A phenylalanine on a helix of the target, an Asp23/Gls24 family envelope stress response protein from Dictyoglomus, marked the site where the starting nanobody sat. All structures and outcomes here were computed rather than measured, so read each effect on binding as a prediction.

Target sequence: MKEELSYGSVNISKEVIAIIAGIAAQEIEGVAQVGESIASFVKLVSGIPIGRGLKVELIDKDVYIKIPVYVKQNVFFPDVARDIQTHVKEVVESMTGLNVREVNVIIKGVILGKKREEEKVK

Starting nanobody: EVQLVESGGGLVQPGGSLTLSCAASGFTFSRGHMAWYRQAPGKKRELVAGIMNSGRTGYADSVKGRFTISRDNAKNSVYLQMNSLRAEDTAVYYCAAIIWSSRRGRYEEYWGQGTLVTVSS

The predicted pose of the binder on its target:
């Protein structure tokens, strides 16, 4: 009963918010990659999609998030972006109690697979 | 100013071993994620191994079981132990740091100058 009480302040860092946002963004169907090249290193090690270009600003309790993504082939970009915005806002607010004011999704490009060649078989 | 200085490269026979070191300065080392990349002549740079600030590690499939990444936070250093070396491991090896910038609200990456590893009879 003693250690559950407040023993000081609890501060949620922008870095933790960035990690939560990256995980939430990667969960969206149609997202191939969150951020740029360094995301592959972190994904390799931990499965956490942290990459270059993901940015978090925190002003008081208001959160502003910039999320660059690469999307898969054959997806409707506006739907993917909206799904990212909705899910990231929900997860971050649920876990942190902060107010997510903006989720700015930047579609950097498309990751093309070899499935087109397989789909052409016969 | 973030600085990464690799050392330990050289000429080694197939099947041999080599240890690379990377001395880091200009940031709180224990908070940085560290990685080794390599670039062979005429090829794209590729990730070899990474180690999180938590100590968790990951390896490219081509080096699993042969290479081990480690860090010593007291010495601000990261290491790559390379065993059972093959000709295809010949490359310039780069140390990289991935550091959260609280001011900028984002991760930033930094690179060393590289150290050459040659695996040849």

That phenylalanine, F41, lay against the binder's H33, A35, L47 and I98. The binder's CDR3 loop also reached the target's K14, E15 and A18 on another helix, a strand at V56, and loop residues I38, I50 and R52. Each round edited the best design so far, called the template.

Round 1 changed R to F at position 103 in CDR3, and the predicted effect was unfavorable for binding. The arginine had only grazed the target's K14, and the variant could not be placed reliably, so the contacts did not explain the loss.

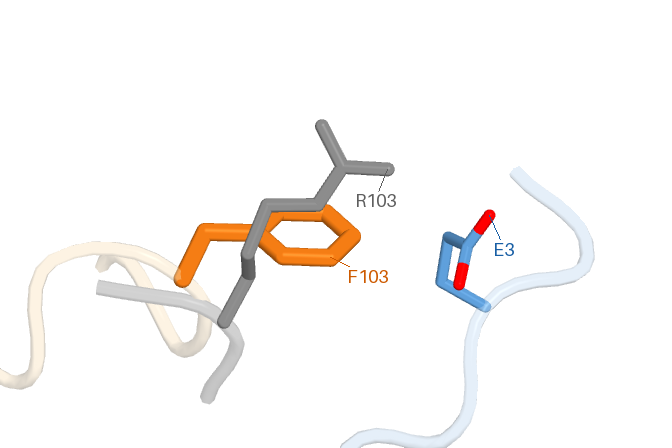
R to F at position 103 is shown near target E3, with the old side chain gray, the new one orange and target residues blue. Throughout, dashed lines are the polar contacts of just the one model drawn; the text follows the consensus of the predictions, so the two can differ.

Carrying G to R at position 105, the round 2 binder was impaired in modelled binding. This CDR3 glycine had formed a backbone hydrogen bond with the target's V56, whereas the variant had no dependable pose. Glycine adopts backbone angles that other residues resist, which the loop may have needed to meet the strand.

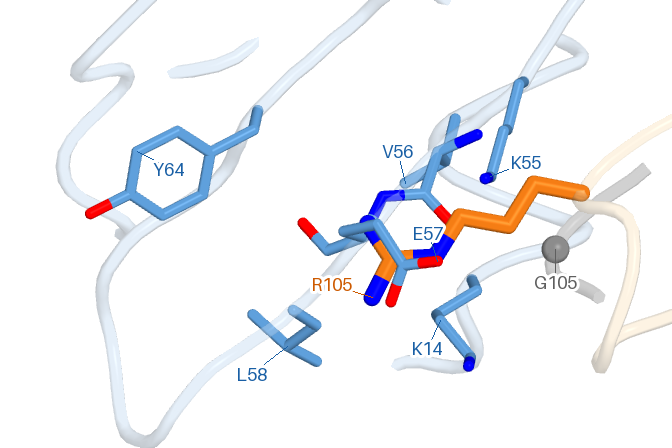
G to R at position 105 is overlaid on the template's pose near target K55, V56 and E57.

The round 3 mutant, with R to K at position 31 and Y to K at position 107, was predicted to bind far less avidly than the template. R31 in CDR1 had no lasting target contact, but Y107 in CDR3 had hydrogen-bonded to the target's E15 and rested against E15 and I50. Losing that ring was the likelier cause, though the paired edits and an uncertain pose left this unproven.

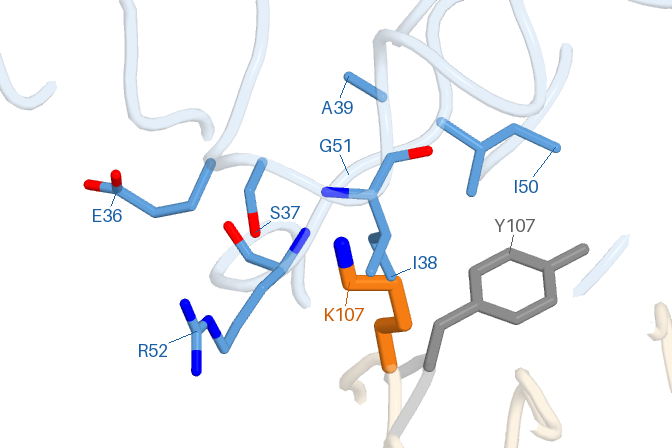
Y to K at position 107 is overlaid on the template's pose near target I38, I50 and R52.

In round 4, G to D at position 50 in CDR2 was expected to lower affinity. The glycine had brushed the target's F41 and V45. No convincing pose emerged, perhaps because aspartate brought bulk and charge beside these nonpolar residues.

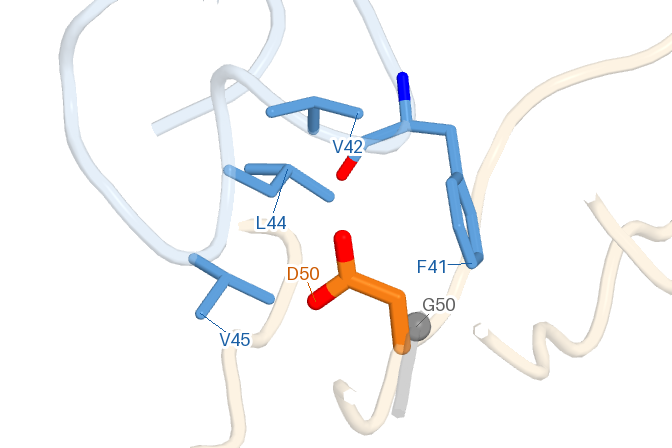
G to D at position 50 is shown with target F41, V42, L44 and V45.

In round 5, H to W at position 33 and I to Y at position 51 together reduced predicted binding. H33 in CDR1 had leaned on the target's F41, which I51 in CDR2 scarcely reached. Larger rings may have crowded this area, but the pose was unresolved and neither edit was tested alone.

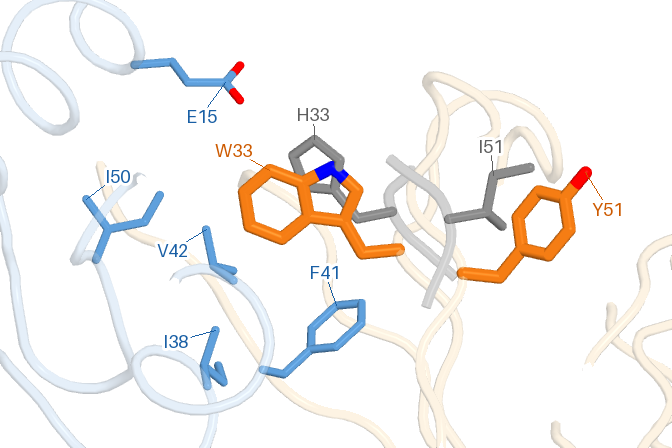
H to W at position 33 and I to Y at position 51 appear with target I38, F41 and V42.

Round 6 paired I to F at position 51 with W to V at position 100, which seemed to hurt badly in the model. Unlike the peripheral I51, W100 in CDR3 had lain across the target's K14, E15 and A18. Valine probably could not cover that surface, although the variant lacked a reliable pose and either edit could have contributed.

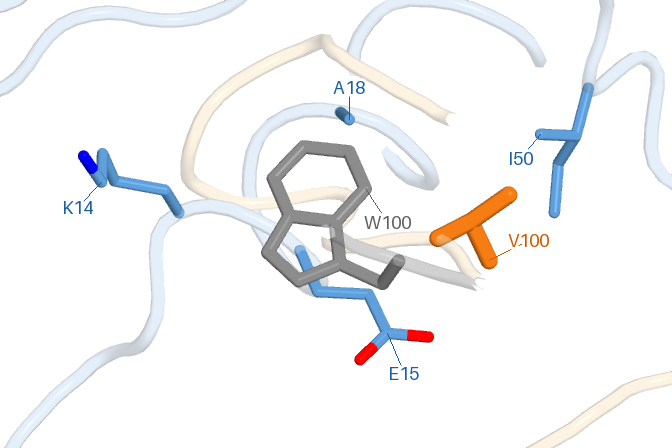
W to V at position 100 is overlaid on the template's pose near target K14, E15 and A18.

Round 7 combined R to S at position 106 with Y to W at position 107, and the computed effect was favorable for binding. Serine kept arginine's contact with the target's K55. Tryptophan gave up the hydrogen bond to E15 but still touched E15 and I50, and added the target's G51. A broader ring, or less positive charge beside K55, could have helped. Both edits entered the template.

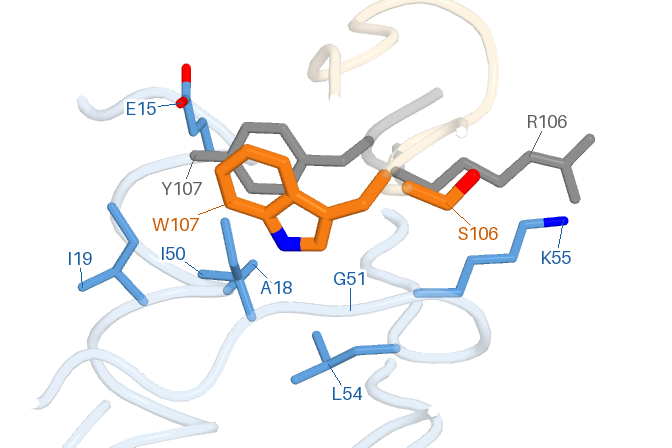
R to S at position 106 and Y to W at position 107 appear with target E15, I50, G51 and K55.

With W to F at position 100, the round 8 binder was improved in predicted binding. Phenylalanine met the same target residues, K14, E15 and A18, while the binder's H33 lost touch with F41. The smaller ring may have fitted the helix better, though the contacts showed no clear reason for the gain. The edit was carried forward.

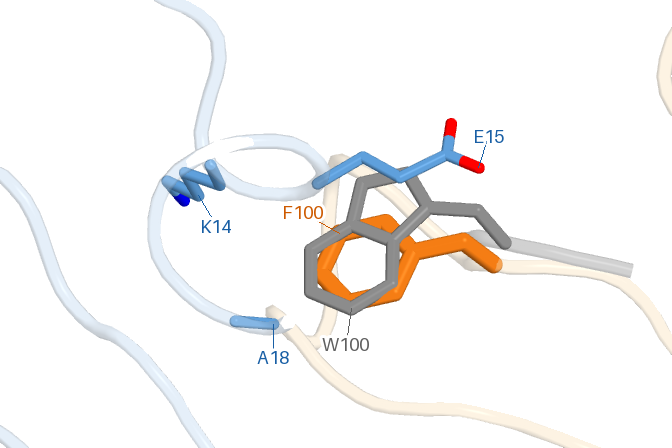
W to F at position 100 is shown with target K14, E15 and A18.

The round 9 mutant, F to K at position 100, was expected to bind much less avidly than the template. It had no trustworthy pose. Lysine might have paired with the target's E15, but a flexible, charged chain near K14 was apparently a poor substitute for a flat ring.

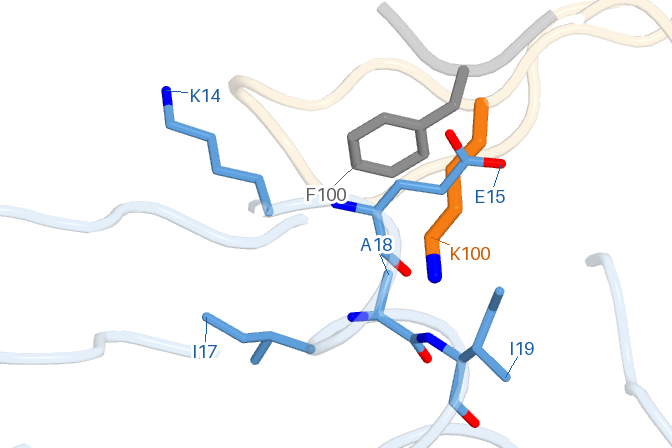
F to K at position 100 is overlaid on the template's pose near target K14, E15 and A18.

In round 10, R to N at position 56 in CDR2 was predicted to lower affinity. Both side chains touched the target's V45, but only arginine hydrogen-bonded to its backbone. Asparagine was probably too short to make that bond.

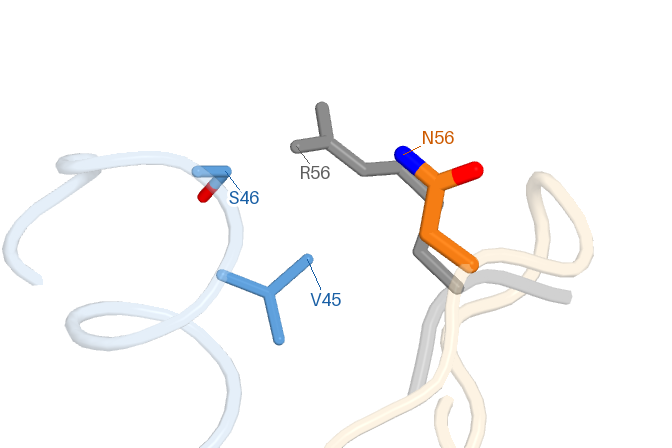
R to N at position 56 is shown with target V45 and S46.

In round 11, F to M at position 100 sharply reduced modelled binding. The ring's contacts with the target's K14, E15 and A18 gave way to an uncertain pose. Because methionine is also nonpolar, this suggested that aromatic shape mattered beyond hydrophobicity.

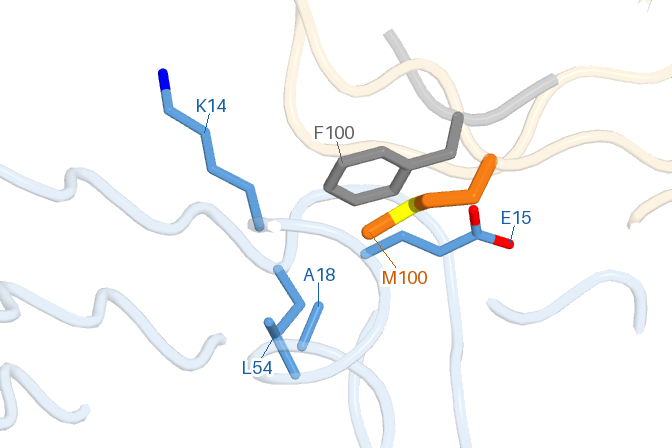
F to M at position 100 is shown with target K14, E15, A18 and L54.

Round 12 made two edits, S to R at position 106 and E to Q at position 109, which seemed to hurt predicted binding greatly. S106 had only skimmed the target's L54 and K55, while E109 in CDR3 had touched I38 and formed a salt bridge with the target's R52. The variant could not be placed with confidence. Neutralizing the glutamate was a plausible cause, but the returning arginine may have shared the blame.

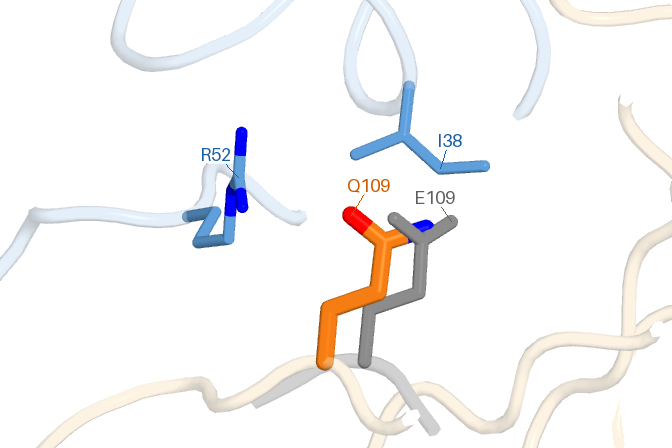
E to Q at position 109 is shown with target I38 and R52.

Round 13 changed W to F at position 107, with an unfavorable predicted effect on binding. Phenylalanine retained the target's E15 and I50 and added I19, but contacts shifted elsewhere: the binder's H33 and M52 left V42 and met I50 and I48, respectively. The larger ring may have helped seat the whole binder.

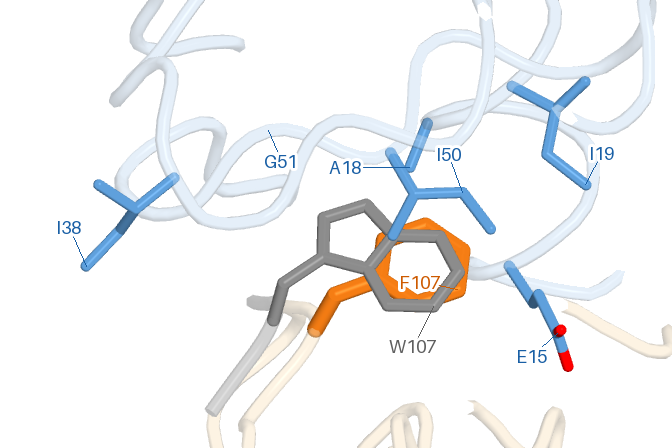
W to F at position 107 is shown with target E15, I19 and I50.

Carrying S to W at position 106, the round 14 binder was severely impaired in computed binding. Serine had sat lightly beside the target's L54 and K55. A rigid, bulky ring may have disturbed the loop there, though no reliable pose was available to show it.

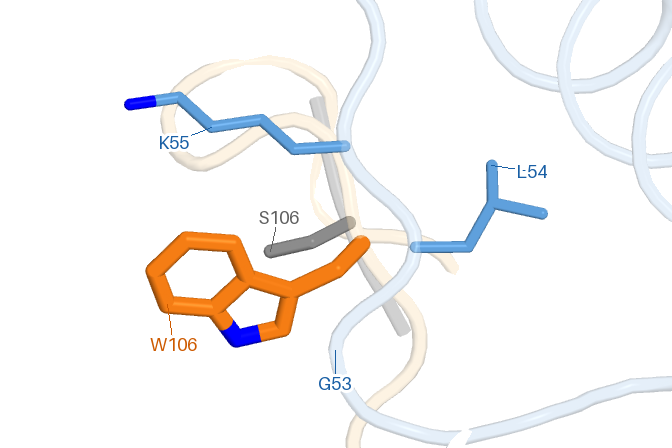
S to W at position 106 is shown with target G53, L54 and K55.

The round 15 mutant, H to D at position 33, was predicted to bind far less avidly than the template. Aspartate traded contact with the target's V42 for a salt bridge to R52. Meanwhile the binder's R56 lost its hydrogen bond to V45, and I98 lost contact with A39. The new ion pair apparently could not repay those losses and the cost of charge beside a nonpolar patch.

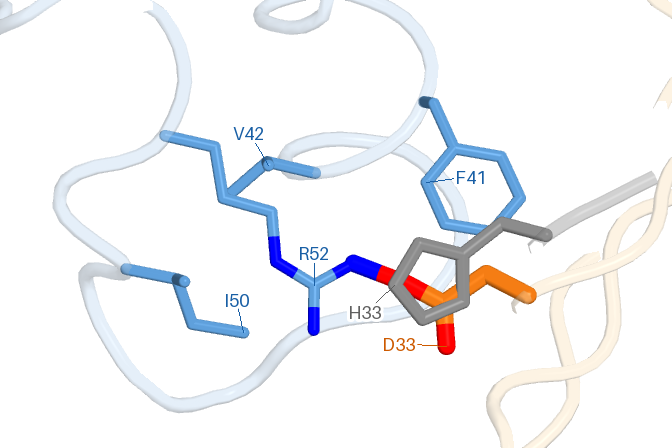
H to D at position 33 is shown with target F41, V42 and R52.

In round 16, W to L at position 107 was expected to lower affinity greatly. Leucine kept the target's I50 but lost E15, and the binder's H33 and M52 again slipped off V42. Together with round 13, this suggested that the position rewarded a broad aromatic surface.

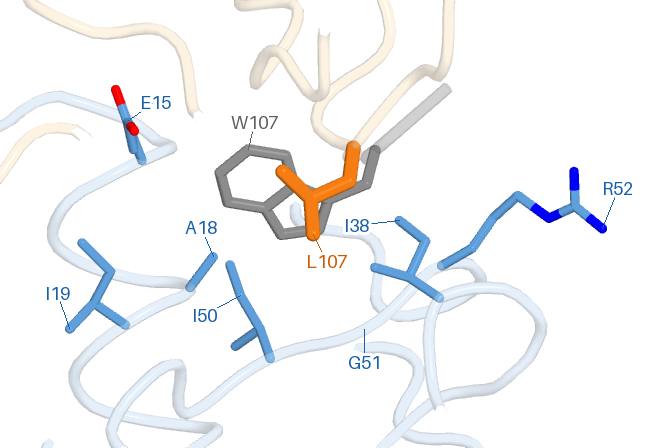
W to L at position 107 is shown with target E15, A18, I19 and I50.

In round 17, H to I at position 33 boosted predicted binding. Histidine had rested on the target's V42, whereas isoleucine engaged both F41 and V42. A compact, branched hydrocarbon probably matched this greasy patch better than a polar ring, and the edit was kept.

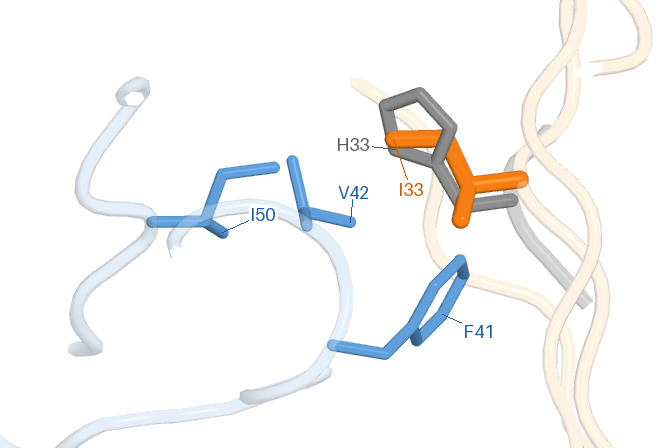
H to I at position 33 is shown with target F41, V42 and I50.

That design, carrying I33, F100, S106 and W107, was the best overall. Its interface was modelled with confidence, and it was predicted to bind far better than the start.

Final nanobody: EVQLVESGGGLVQPGGSLTLSCAASGFTFSRGIMAWYRQAPGKKRELVAGIMNSGRTGYADSVKGRFTISRDNAKNSVYLQMNSLRAEDTAVYYCAAIIFSSRRGSWEEYWGQGTLVTVSS

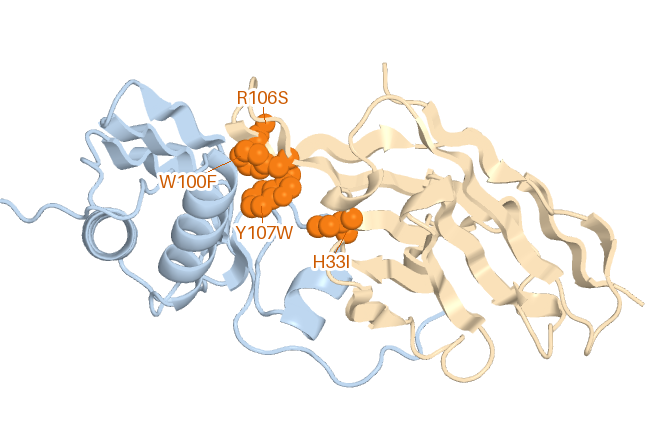
The final complex is shown with the target pale blue, the binder pale orange and side chains that differ from the start as orange spheres.

Against this target, the predictions favored aromatic CDR3 side chains: phenylalanine at position 100 over the target's K14, E15 and A18, and tryptophan at 107 against A18, I19 and I50. Around the target's F41 and V42 they favored a nonpolar surface, with isoleucine at 33 alongside the binder's unchanged L47 and M52. The preferred designs also kept polar links from binder to target: R56 to the V45 backbone, S102 to K14, G105 to the V56 backbone, and E109 to R52. The predictions argued against aspartate at binder positions 33 or 50, nonaromatic residues at 100 or 107, shortening R56, replacing G105, and putting a bulky ring in place of the small serine at 106.